The target is the BTB domain of human transcription regulator protein BACH1.

Target sequence: CDVTIFVEGQRFRAHRSVLAACSSYFHSRIVGQADGELNITLPEEVTVKGFEPLIQFAYTAKLILSK

Starting minibinder sequence: SRIARIIAILAEGNVTPREFVIYVAEILGLAREQLDEGLEDIQEVGFRIFNKIMSYAGVVGAGDDPEKARRLYSEIVSLLRELLAKLEAKAASN

In silico complex, binder last:
Amino acid sequence: CDVTIFVEGQRFRAHRSVLAACSSYFHSRIVGQADGELNITLPEEVTVKGFEPLIQFAYTAKLILSK
Amino acid sequence: SRIARIIAILAEGNVTPREFVIYVAEILGLAREQLDEGLEDIQEVGFRIFNKIMSYAGVVGAGDDPEKARRLYSEIVSLLRELLAKLEAKAASN
């Protein structure tokens, strides 16, 4: 994992390549970040309850597309 | 069906942005459980929803473009209906 996502103060570890491939929101916040550690704080409209299924979907859907 | 009931709630438009994100996430979570066998058209619609819900959250969080937020809301609801139709078609083929 090479990015940390903060949701309601909770930390989620993820991969830049997965998030940028799935979302222009994340792409615009990841592109141009050369250093190894990147932290992104999501808007308050995104709760932990909302984010957990979203990120799991992104990882599952990306795997299926790569077939 | 739970997905259909959620979409009906969202179509009425009486939800907060936080509730909208939670409901959309719930539908994607339920759809994900149906993707164990990998259906590309369901997956593609799900990706479009994921991209737009993150854009929606960003636009609402910035607070400077309420018309774009409304368009994204509408677009997401339409995509959720499309997703439901595809899930129902898969279930009918079993």
């Amino acid at each position: 994992c090479d990015v940390t996502i903060f949701v309601e103060g909770q930390r989620f570890r993820a991969h830049r390549s997965v998030l940028a491939a799935c979302s222009s929101y994340f792409h615009s916040r990841i592109v141009g970040q050369a250093d190894g550690e990147l932290n992104i704080t999501l808007p308050e409209e995104v709760t932990v309850k909302g984010f957990e299924p979203l990120i799991q979907f992104a990882y599952t859907a990306k795997l299926i597309l790569s077939k | 069906s739970r997905i259909a009931r959620i979409i009906a709630i969202l179509a009425e438009g009486n939800v907060t942005p936080r509730e909208f994100v939670i409901y959309v996430a719930e539908i994607l979570g339920l759809a994900r459980e149906q993707l164990d066998e990998g259906l590309e058209d369901i997956q593609e619609v799900g990706f479009r929803i994921f991209n737009k819900i993150m854009s929606y959250a960003g636009v609402v969080g910035a607070g400077d473009d309420p018309e774009k937020a409304r368009r994204l809301y509408s677009e997401i609801v339409s995509l959720l209906r499309e997703l439901l139709a595809k899930l129902e078609a898969k279930a009918a083929s079993n």

All structures and binding effects here are computed predictions that experiments would need to confirm.

## Mutant 1

In binder helix 3, Gly46 grazes target Phe57, and Ala57 grazes target Pro43, Glu45 and Val46. How does p.Gly46Val/p.Ala57Arg affect binding?

Predicted binding is severely impaired, and no reliable complex emerges. Either larger side chain might crowd the interface. The starting design remains the parent until a mutant outperforms it.

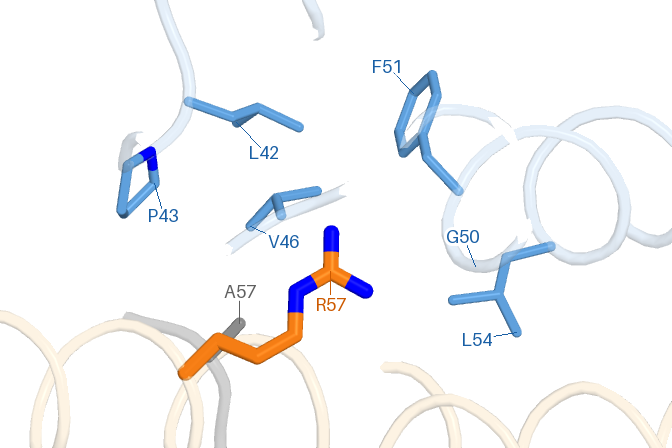
p.Ala57Arg near target Pro43, Val46 and Phe51, with the old side chain gray, the new orange and target residues blue. Each close-up shows one of several predicted models, with close polar atoms joined by dashes; some don't hold up in repeat predictions, and the text doesn't count them.

## Mutant 2

Binder loop residue Gly38 has no steady contact, while Asn51 in helix 3 hydrogen-bonds to target Ser24. Is p.Gly38Ile/p.Asn51His positive, negative or null for affinity?

Negative, the prediction suggests. Ile38 finds no partner, and His51 bonds to the target's Cys22 backbone instead. Losing the Ser24 bonds may be the cost.

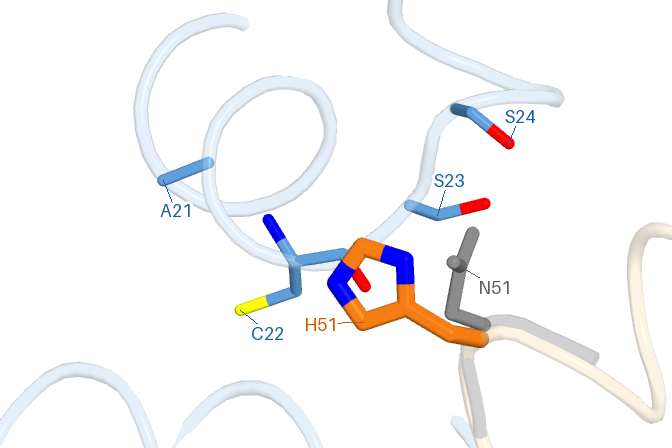
p.Asn51His beside target Cys22, Ser23 and Ser24.

## Mutant 3

Binder Arg32 (helix 2) hydrogen-bonds to target Thr60 and the Gln56 backbone; Ile53 (helix 3) touches target Leu54. Does p.Arg32Leu/p.Ile53Phe improve complementarity?

No, modelled binding worsens greatly. Phe53 still meets target Leu54. Leu32 rests on target Gln56 and Phe57 but cannot replace arginine's hydrogen bonds, a plausible penalty.

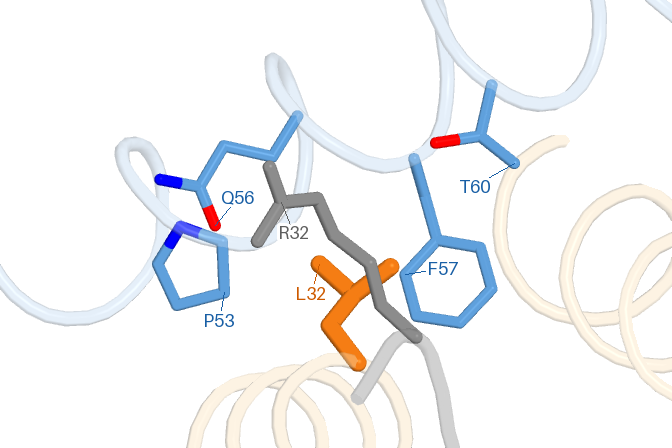
p.Arg32Leu beside target Gln56, Phe57 and Thr60.

## Mutant 4

Binder Ala25 (helix 2) lies against target Gly50, Pro53 and Leu54, and Asn51 bonds to target Ser24. What is the binding outcome of p.Ala25Met/p.Asn51Thr?

Binding is predicted to be much weaker, with no dependable placement. Methionine may be too long for this close approach, though threonine could contribute.

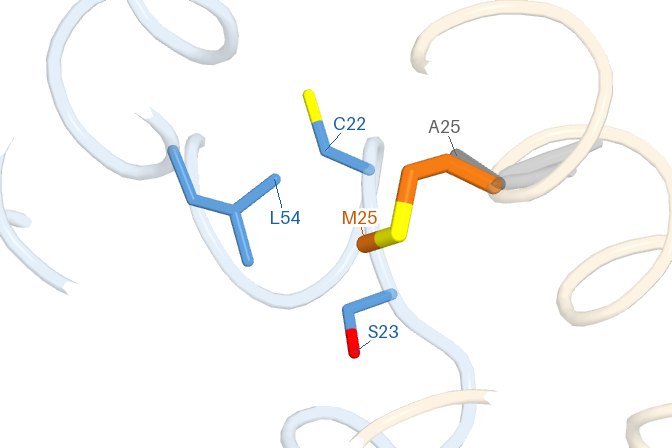
p.Ala25Met, parent superimposed on mutant, with target Cys22, Ser23 and Leu54.

## Mutant 5

Binder Val60 (helix 3) rests against target Glu45. How does p.Val60Ala rate for affinity?

Negative, as computed. Ala60 scarcely reaches the glutamate, and contacts gained elsewhere do not compensate. Valine's extra methyl groups probably supply useful packing.

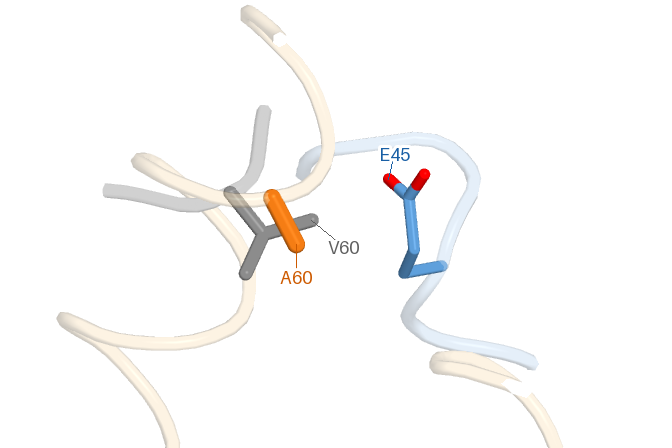
p.Val60Ala beside target Glu45.

## Mutant 6

Binder Gly46 only brushes target Phe57. Does p.Gly46Leu improve the fit?

No, predicted binding worsens. Leu46 does pack against that ring, but binder Leu28 loses it, and binder Phe47 loses target Cys22. Added bulk seems to displace existing contacts.

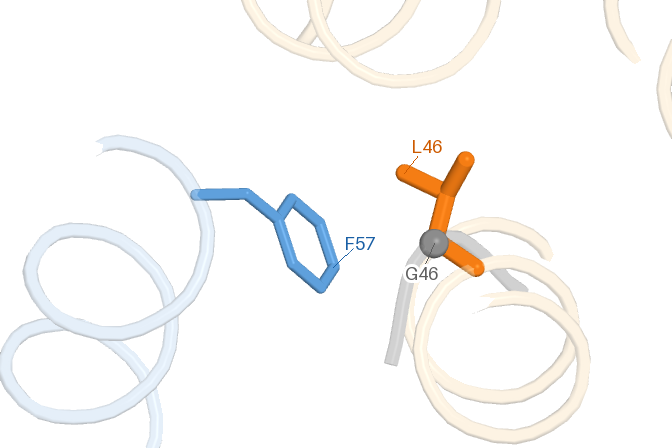
p.Gly46Leu beside target Phe57.

## Mutant 7

Binder Ile22 (helix 2) touches target Lys49, and Gln43 (helix 3) touches target Ile64 and Leu65. What does p.Ile22Glu/p.Gln43Leu do to binding?

It sharply impairs predicted binding. Without a trustworthy model of the complex, contacts cannot show which mutation is responsible.

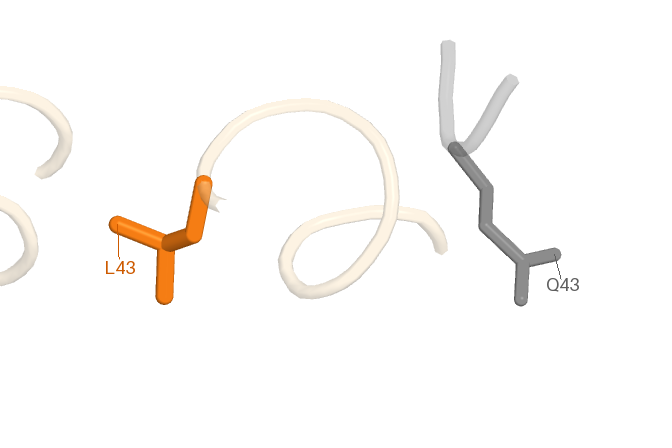
p.Gln43Leu, with the parent superimposed on the mutant.

## Mutant 8

Binder Ala57 lightly contacts target Pro43, Glu45 and Val46. Is p.Ala57Tyr positive, negative or null for affinity?

Strongly negative, by prediction. Tyr57 packs against target Glu45 and Val46, while binder Pro17 and Arg18 lose their packing on that glutamate. The ring probably wedges them away.

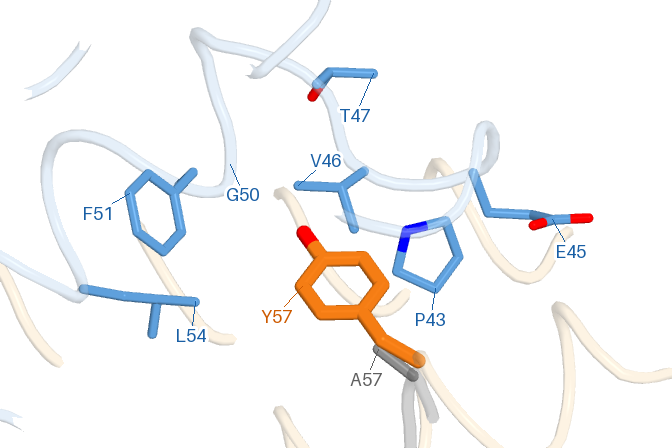
p.Ala57Tyr among target Glu45, Val46 and Phe51.

## Mutant 9

Binder Val21 (helix 2) skims target Glu45, Val46 and Leu54, while Asn51 bonds to target Ser24. Does p.Val21Asn/p.Asn51Met improve complementarity?

No, computed binding is far worse, and the binder's placement is uncertain. Methionine cannot reproduce asparagine's hydrogen bonds, and polar Asn21 may suit its largely nonpolar surroundings poorly.

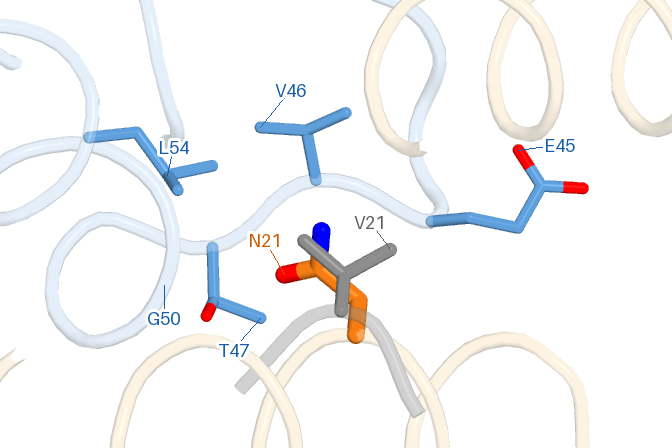
p.Val21Asn near target Glu45, Val46 and Leu54.

## Mutant 10

Binder Ile22 touches target Lys49, whereas Glu44 (helix 3) has no lasting contact. How does binding respond to p.Ile22Glu/p.Glu44Arg?

Predicted binding improves, and this becomes the parent. Glu22 keeps target Lys49, whose charge it complements, and hydrogen-bonds to target Thr47. Arg44 makes no steady contact but could contribute electrostatically. In hindsight, Leu43 looks the likelier problem in mutant 7.

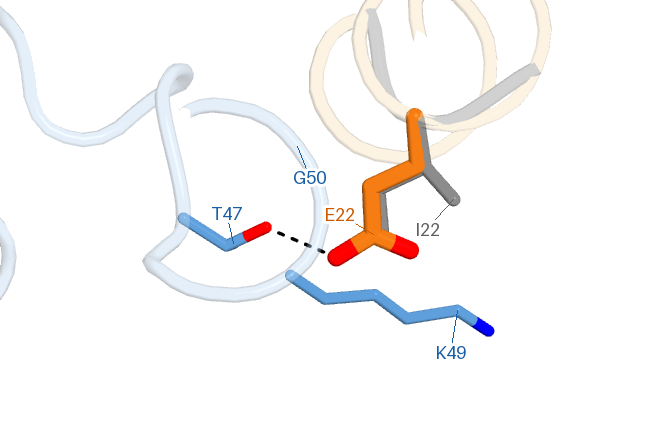
p.Ile22Glu beside target Thr47, Lys49 and Gly50.

## Mutant 11

In binder helix 3, Met54 nestles against target Tyr25, Phe26 and Leu42, and Gly61 grazes target Pro43 and Glu45. How does p.Met54Ile/p.Gly61His rate for affinity?

Roughly null in the prediction, so the parent stays. Ile54 loses target Leu42, while His61 hydrogen-bonds to target Glu45. The effects may cancel.

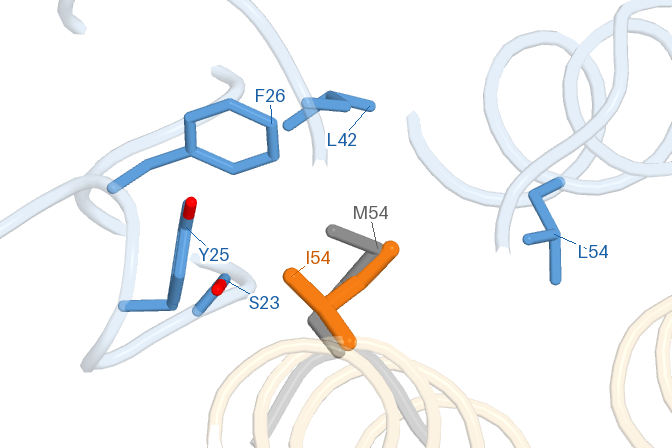
p.Met54Ile beside target Tyr25, Phe26 and Leu42.

## Mutant 12

Binder Phe50 (helix 3) contacts target Cys22, Ser23, Leu54 and Ala58; Met54 covers target Tyr25, Phe26 and Leu42. Does p.Phe50Asp/p.Met54Trp improve the fit?

No, predicted binding falls steeply, leaving no credible complex. Burying a charge in this nonpolar patch is probably costly, and tryptophan may not fit.

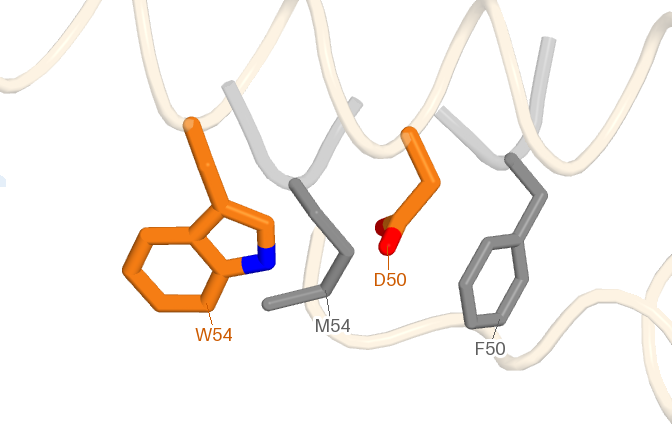
p.Phe50Asp/p.Met54Trp, with the parent superimposed on the mutant.

## Mutant 13

Binder Glu22 hydrogen-bonds to target Thr47, and Asn51 to target Ser24. What is the binding outcome of p.Glu22Ile/p.Asn51Thr?

Modelled binding is impaired. Ile22 retains only target Lys49, and Thr51 bonds to the target's Cys22 backbone instead. Either lost polar pairing could explain the decline.

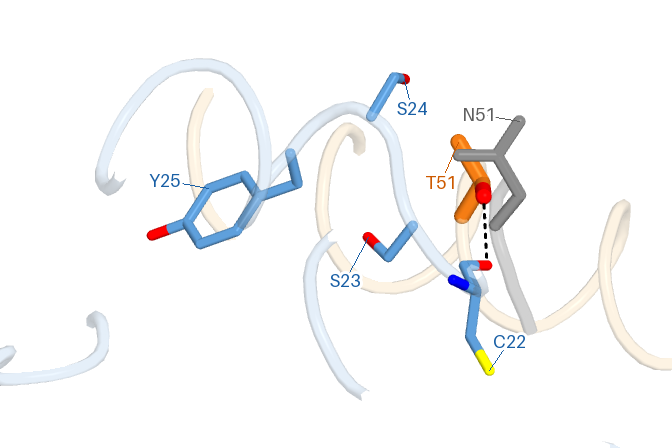
p.Asn51Thr beside target Cys22, Ser23 and Ser24.

## Mutant 14

Binder Ala25 sits against target Gly50, Pro53 and Leu54. Is p.Ala25Gly positive, negative or null for affinity?

Positive, by prediction, and it is carried forward. Gly25 itself hardly touches the target, but binder Glu22 gains target Gly50, Leu28 gains target Leu54, and Gln43 bonds to target Thr60. Removing a methyl group apparently lets the helices settle closer.

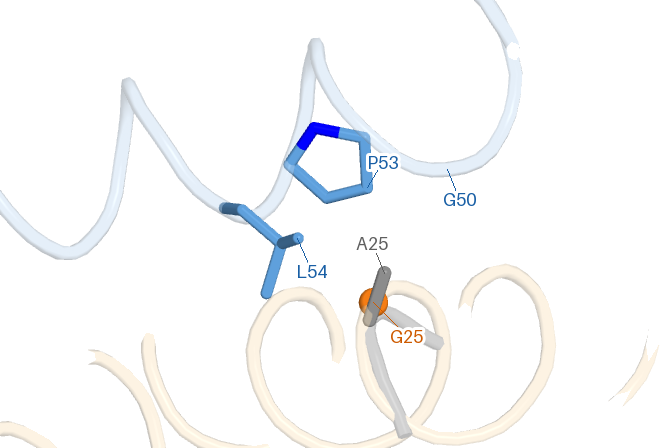
p.Ala25Gly opposite target Gly50, Pro53 and Leu54.

## Mutant 15

Binder Gly25 skims target Gly50, Pro53 and Leu54, and Gly61 skims target Pro43 and Glu45. Does p.Gly25Val/p.Gly61His improve complementarity?

No, computed binding worsens markedly. Val25 presses on target Gly50 and Leu54, while binder Glu22 loses target Lys49 and Gly50. His61, here touching target Pro43 and Glu44, seemed tolerated in mutant 11, so valine's bulk is the likelier cause.

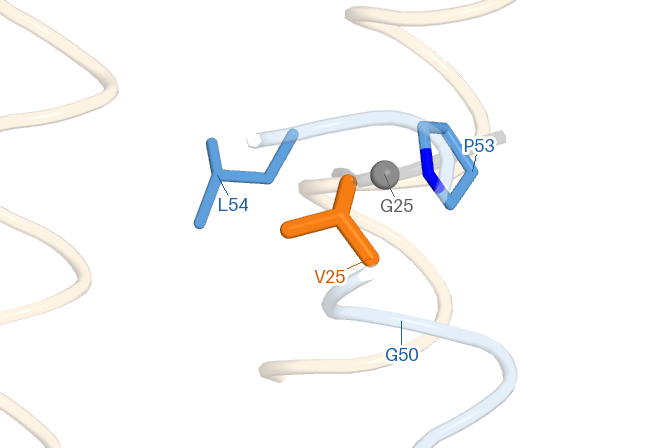
p.Gly25Val opposite target Gly50, Pro53 and Leu54.

## Mutant 16

In binder helix 3, Glu40 lacks a steady partner, while Gln43 bonds to target Thr60 and touches target Ile64. How does p.Glu40His/p.Gln43Ala affect binding?

Binding is predicted to improve, giving a new parent. His40 bonds to the target's Ile64 backbone and touches its Leu65; Ala43 fits against target Ala61, Ile64 and Leu65. A small side chain may suit this hydrophobic patch, although neither mutation is tested alone.

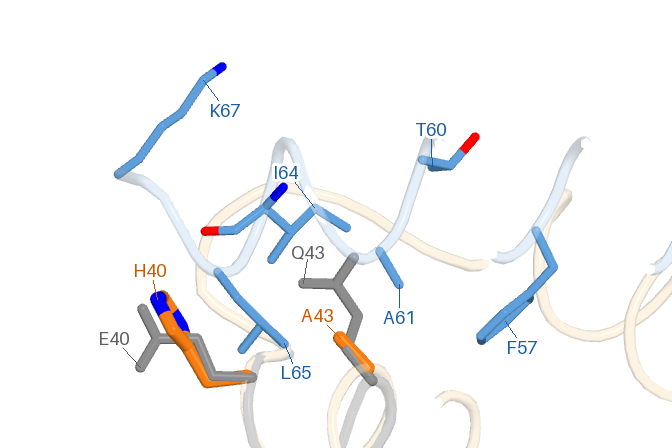
p.Glu40His/p.Gln43Ala near target Thr60, Ala61, Ile64 and Leu65.

## Mutant 17

Binder Glu22 engages target Thr47, Lys49 and Gly50, and loop residue Leu35 covers target Phe57, Thr60 and Ile64. How does p.Glu22Tyr/p.Leu35Gln rate for affinity?

Negative, as modelled. Tyr22 keeps only target Lys49, and Gln35 loses target Thr60. The missing hydrogen bond and a polar amide on a greasy surface may both count.

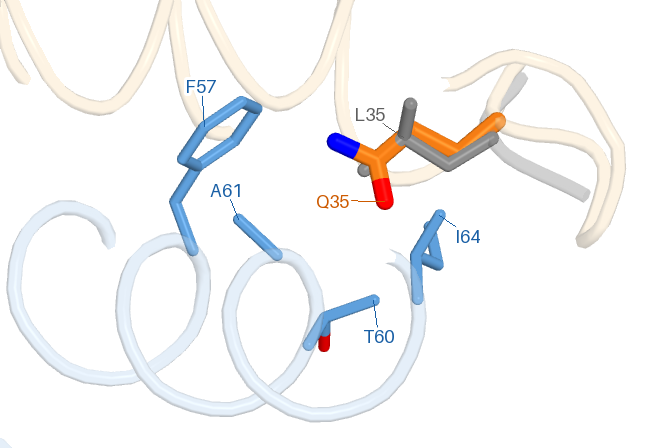
p.Leu35Gln beside target Phe57, Thr60 and Ile64.

## Mutant 18

In binder helix 2, Pro17 touches target Glu45, and Leu28 touches target Leu54 and Phe57. Does p.Pro17Asn/p.Leu28Trp improve the fit?

No, expected binding is far weaker. Both positions keep their partners and Trp28 adds target Pro53, yet binder Glu22 loses target Lys49 and Gly50. The large indole may lever helix 2 away.

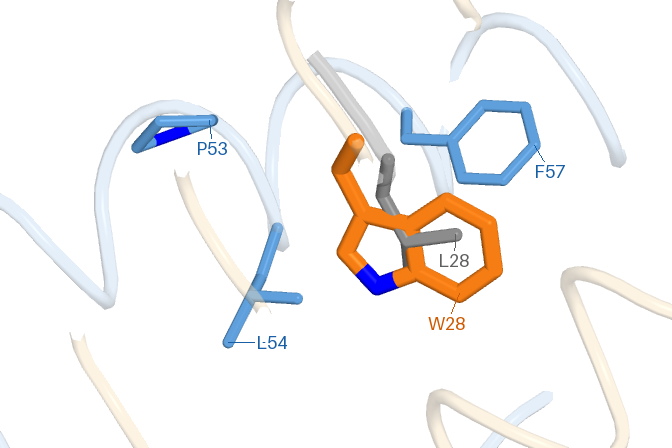
p.Leu28Trp beside target Pro53, Leu54 and Phe57.

## Mutant 19

Binder loop residue Glu37 forms a salt bridge with target Lys67; Phe47 (helix 3) contacts target Cys22, Ala58, Ala61, Lys62 and Leu65. What does p.Glu37Pro/p.Phe47Leu do to binding?

Predicted binding improves, and both mutations are kept. Pro37 merely grazes target Ile64, Leu47 retains target Cys22, Ala58 and Ala61, and binder His40 loses its hydrogen bond. These contacts do not explain the gain; proline may stiffen the loop, or leucine may fit with less strain.

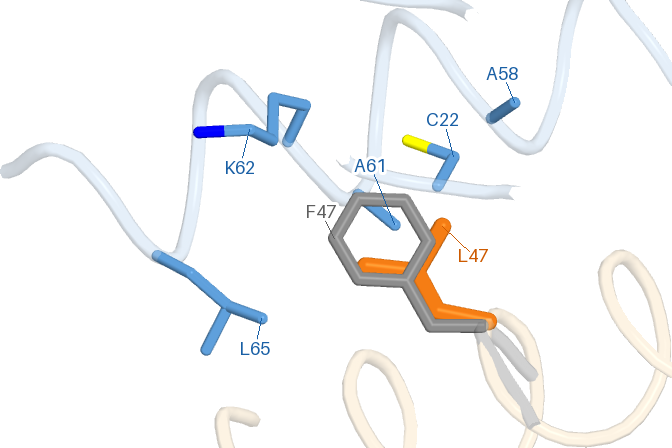
p.Phe47Leu among target Cys22, Ala58 and Ala61.

## What the predictions favor

Mutant 19 ranks highest, with predicted binding far better than the starting design's. It carries p.Ile22Glu/p.Ala25Gly/p.Glu37Pro/p.Glu40His/p.Gln43Ala/p.Glu44Arg/p.Phe47Leu.

Its sequence: SRIARIIAILAEGNVTPREFVEYVGEILGLAREQLDPGLHDIARVGLRIFNKIMSYAGVVGAGDDPEKARRLYSEIVSLLRELLAKLEAKAASN

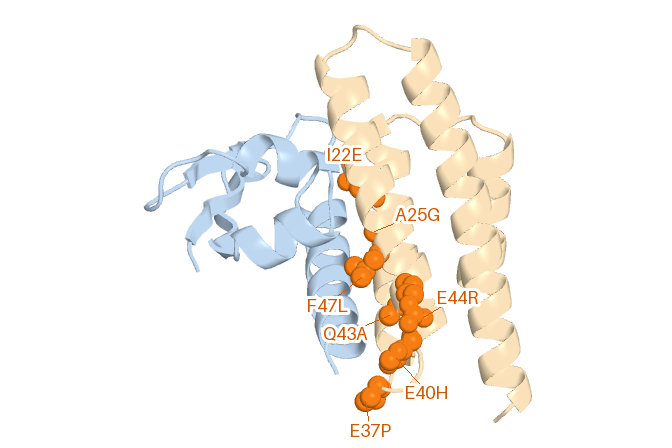
The final complex, with the target pale blue, the binder pale orange and side chains differing from the start as orange spheres.

The predictions favor a hydrophobic binder face: Leu28, Leu35, Leu47, Phe50, Ile53 and Met54 cover the target's nonpolar surface around Phe26, Leu54 and Phe57, while binder Val60 packs against target Glu45. Polar side chains anchor the edges, with binder Arg18 bonding to the target's Glu44 backbone, Glu22 to target Thr47, Arg32 to target Gln56 and Thr60, and Asn51 to target Ser24.

Where the chains approach closely, small binder residues fare best: glycine at 25 and 46, and alanine at 57 and probably 43. Bulk there is disfavored even when it makes new contacts. The paired mutations also argue, less directly, against tryptophan at 28, a charge at 50, and giving up the hydrogen bonds of binder Glu22, Arg32 or Asn51.